Q: The target is a carrier domain-containing protein from Actinomycetes: MNGIEYEDFMAFMQRSLAADRPELADMPVGEFARCSLQDAGVDSLALTELVIRVNTRWGHEFSDRFLASPEIDVPARWWDQVAGSTHDFEKGDQ

The starting binder is: SLKKKFKKYWKKALKVLKERGYKEEVDFLEEHYDEIKEELWKAFLLVIENIDEDDEEAVIRIFLLAILILYYFLKRRLRRRRRR

A: All structures and binding outcomes here are computed by a model, not measured.

Q: Trial 1 makes binder mutations N50Y and R76M. N50, in helix 2, grazes target I52. R76, in helix 3, hydrogen-bonds to target S36 and Q38 and forms salt bridges with D39 and D73. What happens?

A: The pair comes out far ahead in the prediction and becomes the current lead. Y50 hydrogen-bonds to target E49 and rests against I52, while M76 only brushes Q38. The tyrosine's reach may outweigh the lost salt bridges, though neither mutation is tested alone.

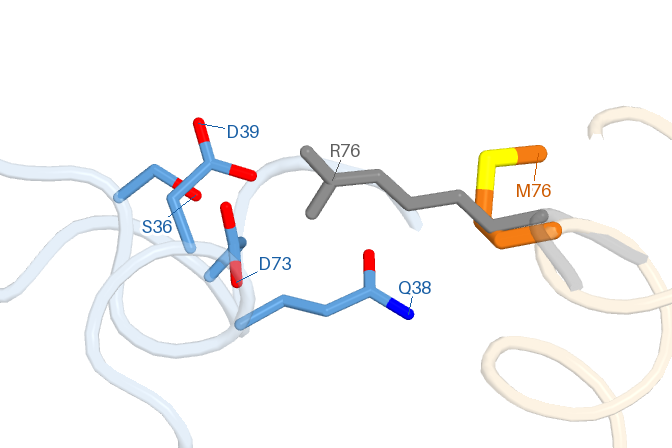
R76M beside target S36, Q38, D39 and D73, with the old side chain gray, the new one orange and target residues blue. In every panel, a dashed line is a polar contact in that particular model; a bond that most other predictions lack is treated as absent in the text.

Q: Trial 2 tries R61A and Y71V in helix 3. R61 has no stable contact, and Y71 lies against target A68. How does it fare?

A: It comes out far behind, with no reliable bound arrangement predicted. Valine is shorter and less suited to helices than tyrosine, which may matter, but R61A could contribute too.

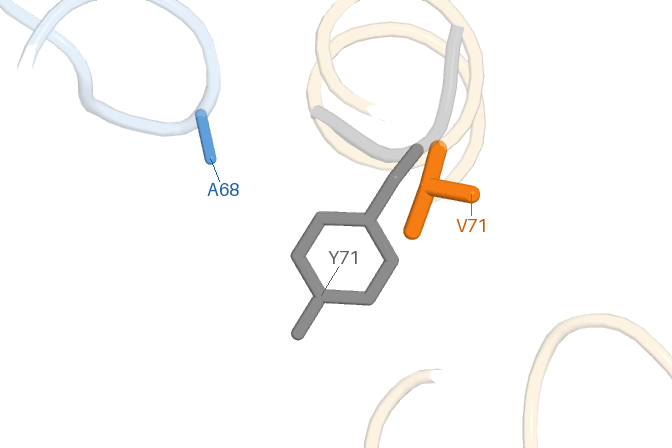
Y71V overlaid on the earlier design's pose, with target A68.

Q: Trial 3 is I69L with L70H. I69 sits among target S44, L47, T48, L67 and I72, while L70 just reaches S44. And the result?

A: The prediction puts it about level, so the current lead stays. L69 keeps most of those neighbors, trading target S44 for W78, and H70 hydrogen-bonds to S44. One hydrophobic side chain seems to substitute for another here.

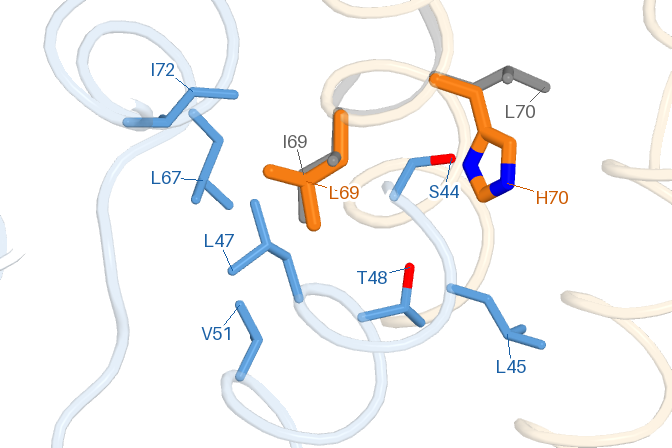
I69L and L70H with target S44, L47, T48, L67 and I72.

Q: Trial 4 brings Y72R and F73M. Y72 touches target S69, P70 and I72, and F73 touches Q38, D43, S44 and L47. What follows?

A: This comes out ahead in the prediction and is carried forward. R72 keeps the tyrosine's contacts and hydrogen-bonds to the backbone of target A68. M73 keeps the phenylalanine's, adding target I72 and a backbone hydrogen bond to Q38. Both are long and flexible, so they may fit this surface better than rigid rings.

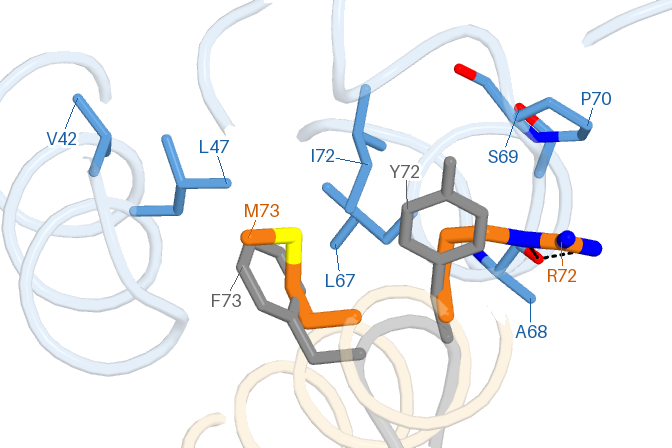
Y72R and F73M with target L47, A68, S69, P70 and I72.

Q: Trial 5 pairs Y22L with R72Y. Y22, in a loop, touches target D64 and hydrogen-bonds to the R65 backbone. R72 bonds to the A68 backbone and packs along A68 to P70 and I72. Where does it land?

A: Far behind the current lead in the prediction. L22 and Y72 retain the packing, but both hydrogen bonds to the target backbone disappear, a plausible cause.

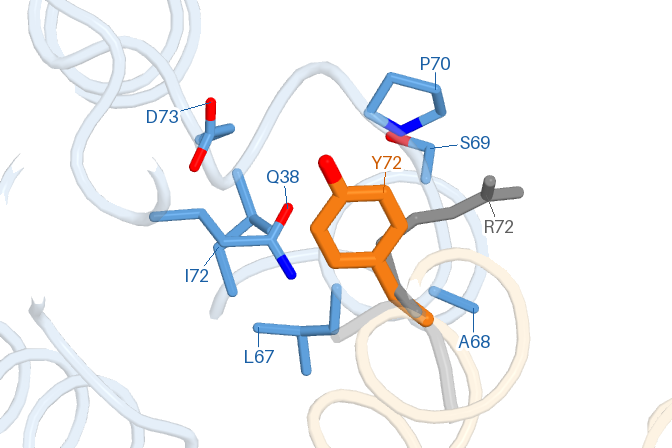
R72Y with target A68, S69, P70 and I72.

Q: Trial 6 combines L46I, I69L and R80H. L46, in helix 2, touches target L45, T48 and E49, and I69 touches S44, L47, T48 and L67. R80 bonds to target S36 and Q38 and pairs with D39. What is predicted?

A: It comes out far behind, and the model cannot place the binder confidently. Since L69 is tolerated in trial 3, suspicion falls more on isoleucine's branching at 46 or the loss of arginine's charge and reach at 80.

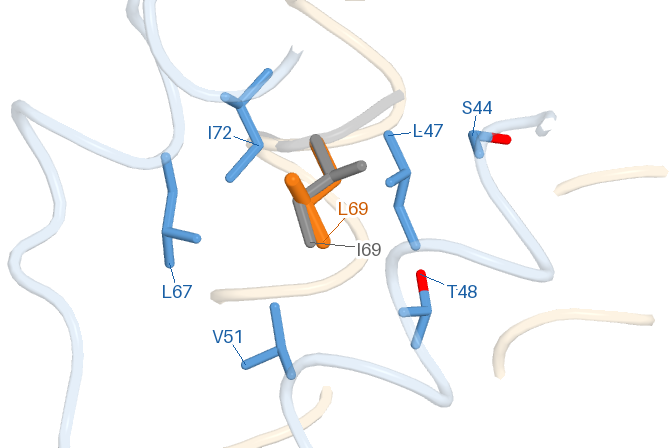
I69L with target S44, L47, T48 and L67.

Q: In trial 7 the mutations are L68E and R72I. L68 rests on target D64, L67 and A68, and R72 bonds to the A68 backbone. How do they do?

A: The prediction has them well behind, by a large margin. E68 puts a negative charge near target D64, and isoleucine at 72 cannot make the side-chain hydrogen bond. Repulsion and the missing bond may both count.

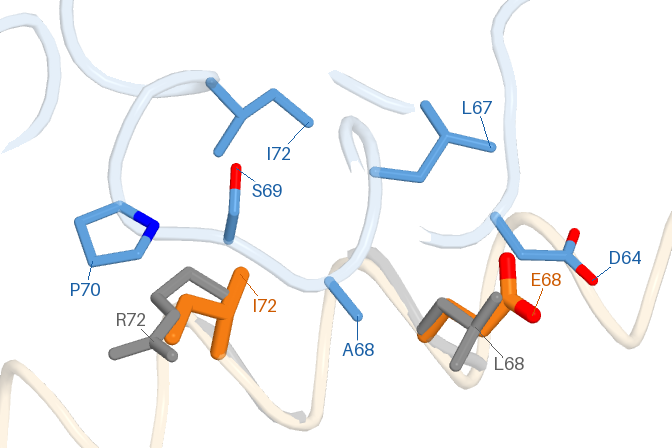
R72I and L68E with target D64, L67, A68, S69 and P70.

Q: Trial 8 makes G21Q and Y50M. G21 is a loop residue with no lasting target contact, while Y50 bonds to target E49 and covers I52. What comes of it?

A: This variant comes out far behind in the prediction. M50 still meets target I52 but loses E49, suggesting that this position needs a polar tip. Q21 gains no contact, and replacing glycine might strain the loop.

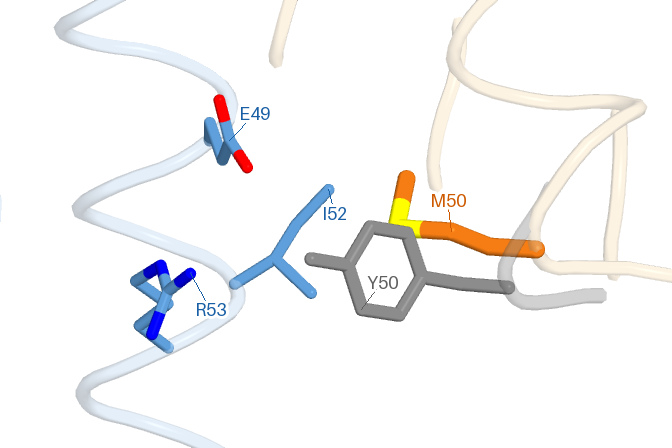
Y50M with target E49, I52 and R53.

Q: Trial 9 tests E39D and R72L. E39, in helix 2, lightly touches target S44, and R72 holds the A68 backbone. What is the outcome?

A: No dependable complex is predicted, and it comes out far behind. Leucine lacks arginine's hydrogen-bonding tip and aspartate shortens the reach at 39, but either explanation is tentative.

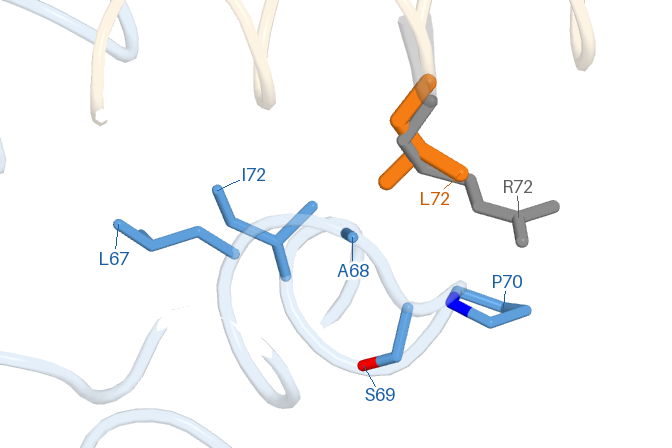
R72L with target L67, A68, S69, P70 and I72.

Q: Trial 10 has E25R, K42I and L65Q. E25, in helix 2, makes no steady contact, K42 leans on target L45, and L65, in helix 3, meets L67. How does it compare?

A: In the prediction it falls far behind. I42 and Q65 keep their partners, R25 skims target D64 and A68, and binder R61 gains a salt bridge with target E61. However, binder R72 loses its backbone bond. That loss, or polar glutamine against leucine, may be responsible.

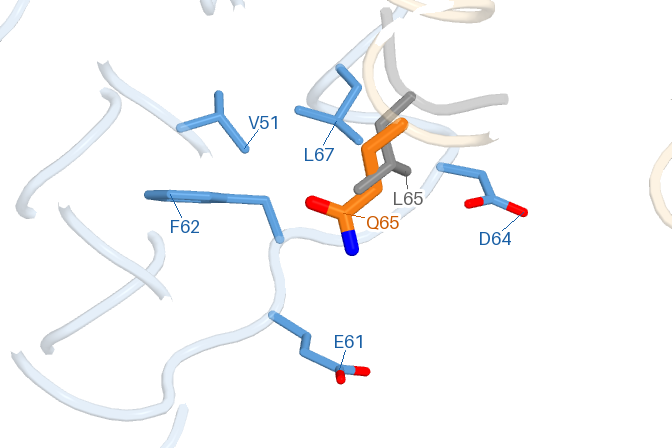
L65Q with target V51, E61, F62, D64 and L67.

Q: Trial 11 introduces I69M, M76L and R80Q. I69 nestles against target S44, L47, T48 and L67, M76 touches Q38 and D73, and R80 engages S36, Q38 and D39. What then?

A: It comes out far behind, without a trustworthy predicted placement. As in trial 6, positions 69 and 80 change together. Glutamine cannot form a salt bridge with target D39, which is one possible reason.

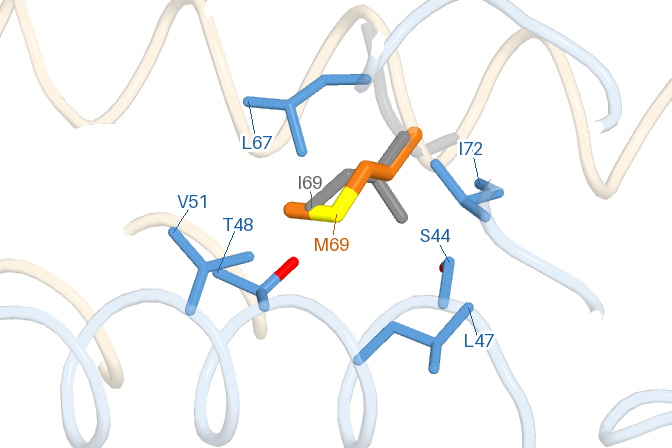
I69M with target S44, L47, T48 and L67.

Q: Trial 12 is Y71F with R72Y. Y71 contacts target A68, and R72 bonds to that residue's backbone. What does the model say?

A: The pair comes out far behind in the prediction. F71 only grazes target A68, and Y72 packs without the hydrogen bond. Every replacement of R72 has accompanied a large drop, which points to arginine, though always alongside another mutation.

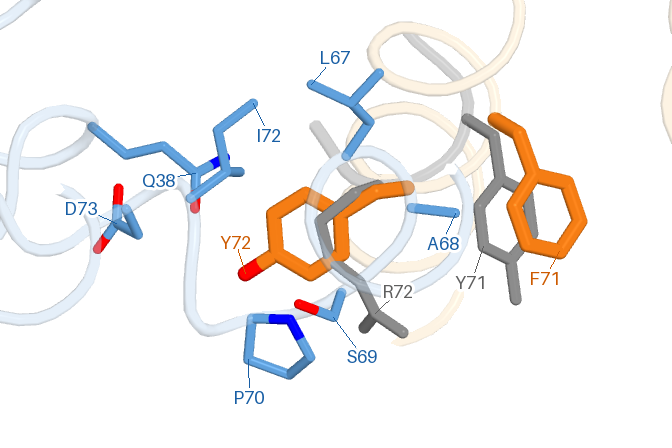
R72Y and Y71F with target A68, S69, P70 and I72.

Q: Trial 13 makes A43L, A58K and L65A. A43, in helix 2, barely reaches target L45. In helix 3, A58 has no steady partner and L65 lies on target L67. How does this go?

A: The prediction puts it ahead, making it the current lead. L43 spreads over target S44, L45 and T48, and binder E39 gains a hydrogen bond to S44. K58 makes no stable contact, and A65 merely brushes target V51 and L67. Leucine filling space at 43 is the likeliest benefit, though it is not isolated.

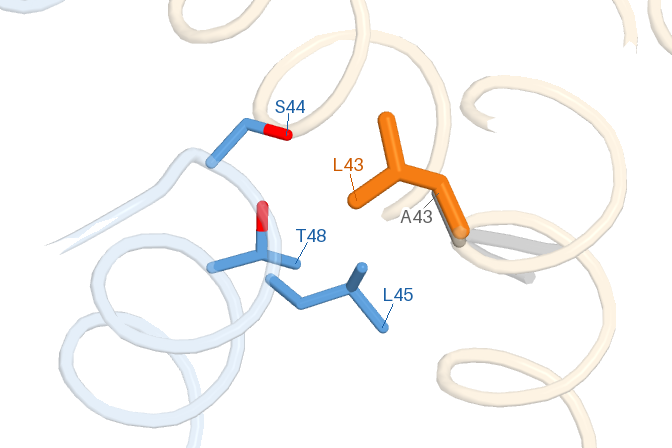
A43L with target S44, L45 and T48.

Q: Trial 14 tries E39H and K42A. E39 now bonds to target S44, and K42 rests on L45. What results?

A: It comes out far behind in the prediction. H39 keeps the bond and both new residues touch target L45, although binder L43 slips off S44. The contacts do not explain so large a drop.

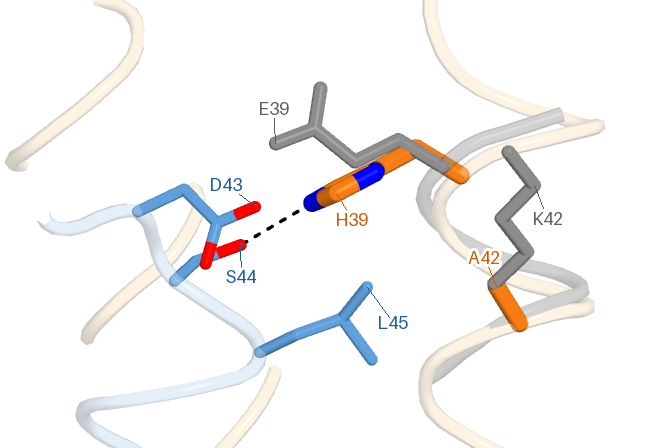
E39H and K42A with target D43, S44 and L45.

Q: Trial 15 pairs L46H with Y50K. L46 touches target L45, T48 and E49, while Y50 bonds to E49 and covers I52. Where does it stand?

A: It comes out roughly even in the prediction and is not kept. H46 hydrogen-bonds to target E49 but loses T48, and K50 forms a salt bridge with E49 while still touching I52. These polar contacts may offset the reduced packing.

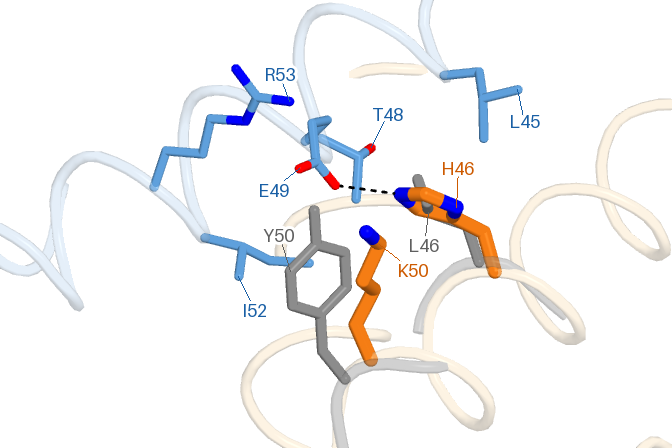
L46H and Y50K with target L45, T48, E49 and I52.

Q: Trial 16 makes E39Q and I69Q. E39 bonds to target S44, and I69 sits against S44, L47, L67 and I72. How does it turn out?

A: Far behind in the prediction, with no confidently modelled complex. Burying polar glutamine among hydrophobic target residues is probably costly, and losing the charge at 39 may add to that.

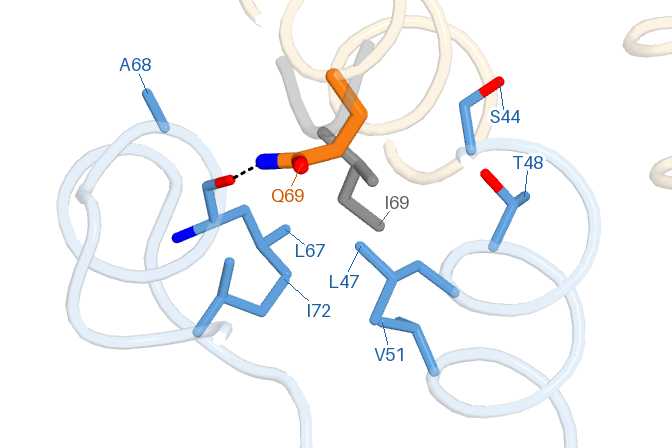
I69Q with target S44, L47, L67 and I72.

Q: Which design is best overall?

A: The one from trial 13, carrying A43L, N50Y, A58K, L65A, Y72R, F73M and R76M. It comes out far ahead of the start, with a confidently predicted interface: SLKKKFKKYWKKALKVLKERGYKEEVDFLEEHYDEIKEELWKLFLLVIEYIDEDDEEKVIRIFLAAILILYRMLKMRLRRRRRR

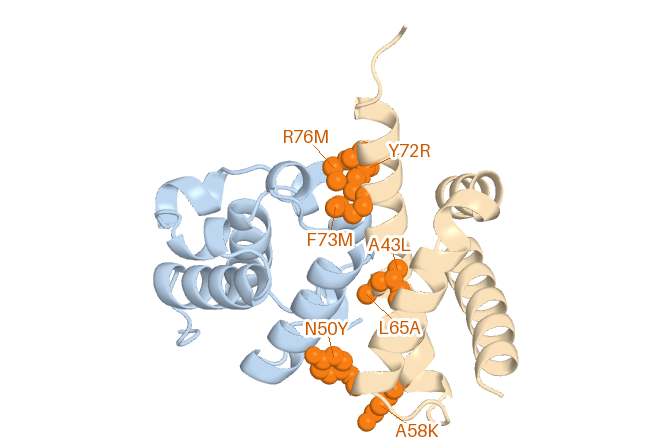
The final complex, with the target pale blue, the binder pale orange and side chains changed from the start as orange spheres.

Q: What does this target want from a binder?

A: The predictions favor a hydrophobic center, with the caveat that every trial changes several residues. On binder helix 3, that means isoleucine or leucine at 69 against target L47 and L67, leucine at 68 and methionine at 73. On helix 2, L43 and L46 cover target L45 and T48.

Around that center they favor long side chains with polar tips: binder R72 and Y22 for the target backbone at A68 and R65, R80 for target D39, and E39 for target S44. Binder position 50 suits tyrosine, or perhaps lysine, reaching both target E49 and I52. Y71 and K42 also seem worth keeping.

They disfavor negative charge beside target D64, glutamine facing the hydrophobic patch, and swaps that preserve packing but give up those hydrogen bonds.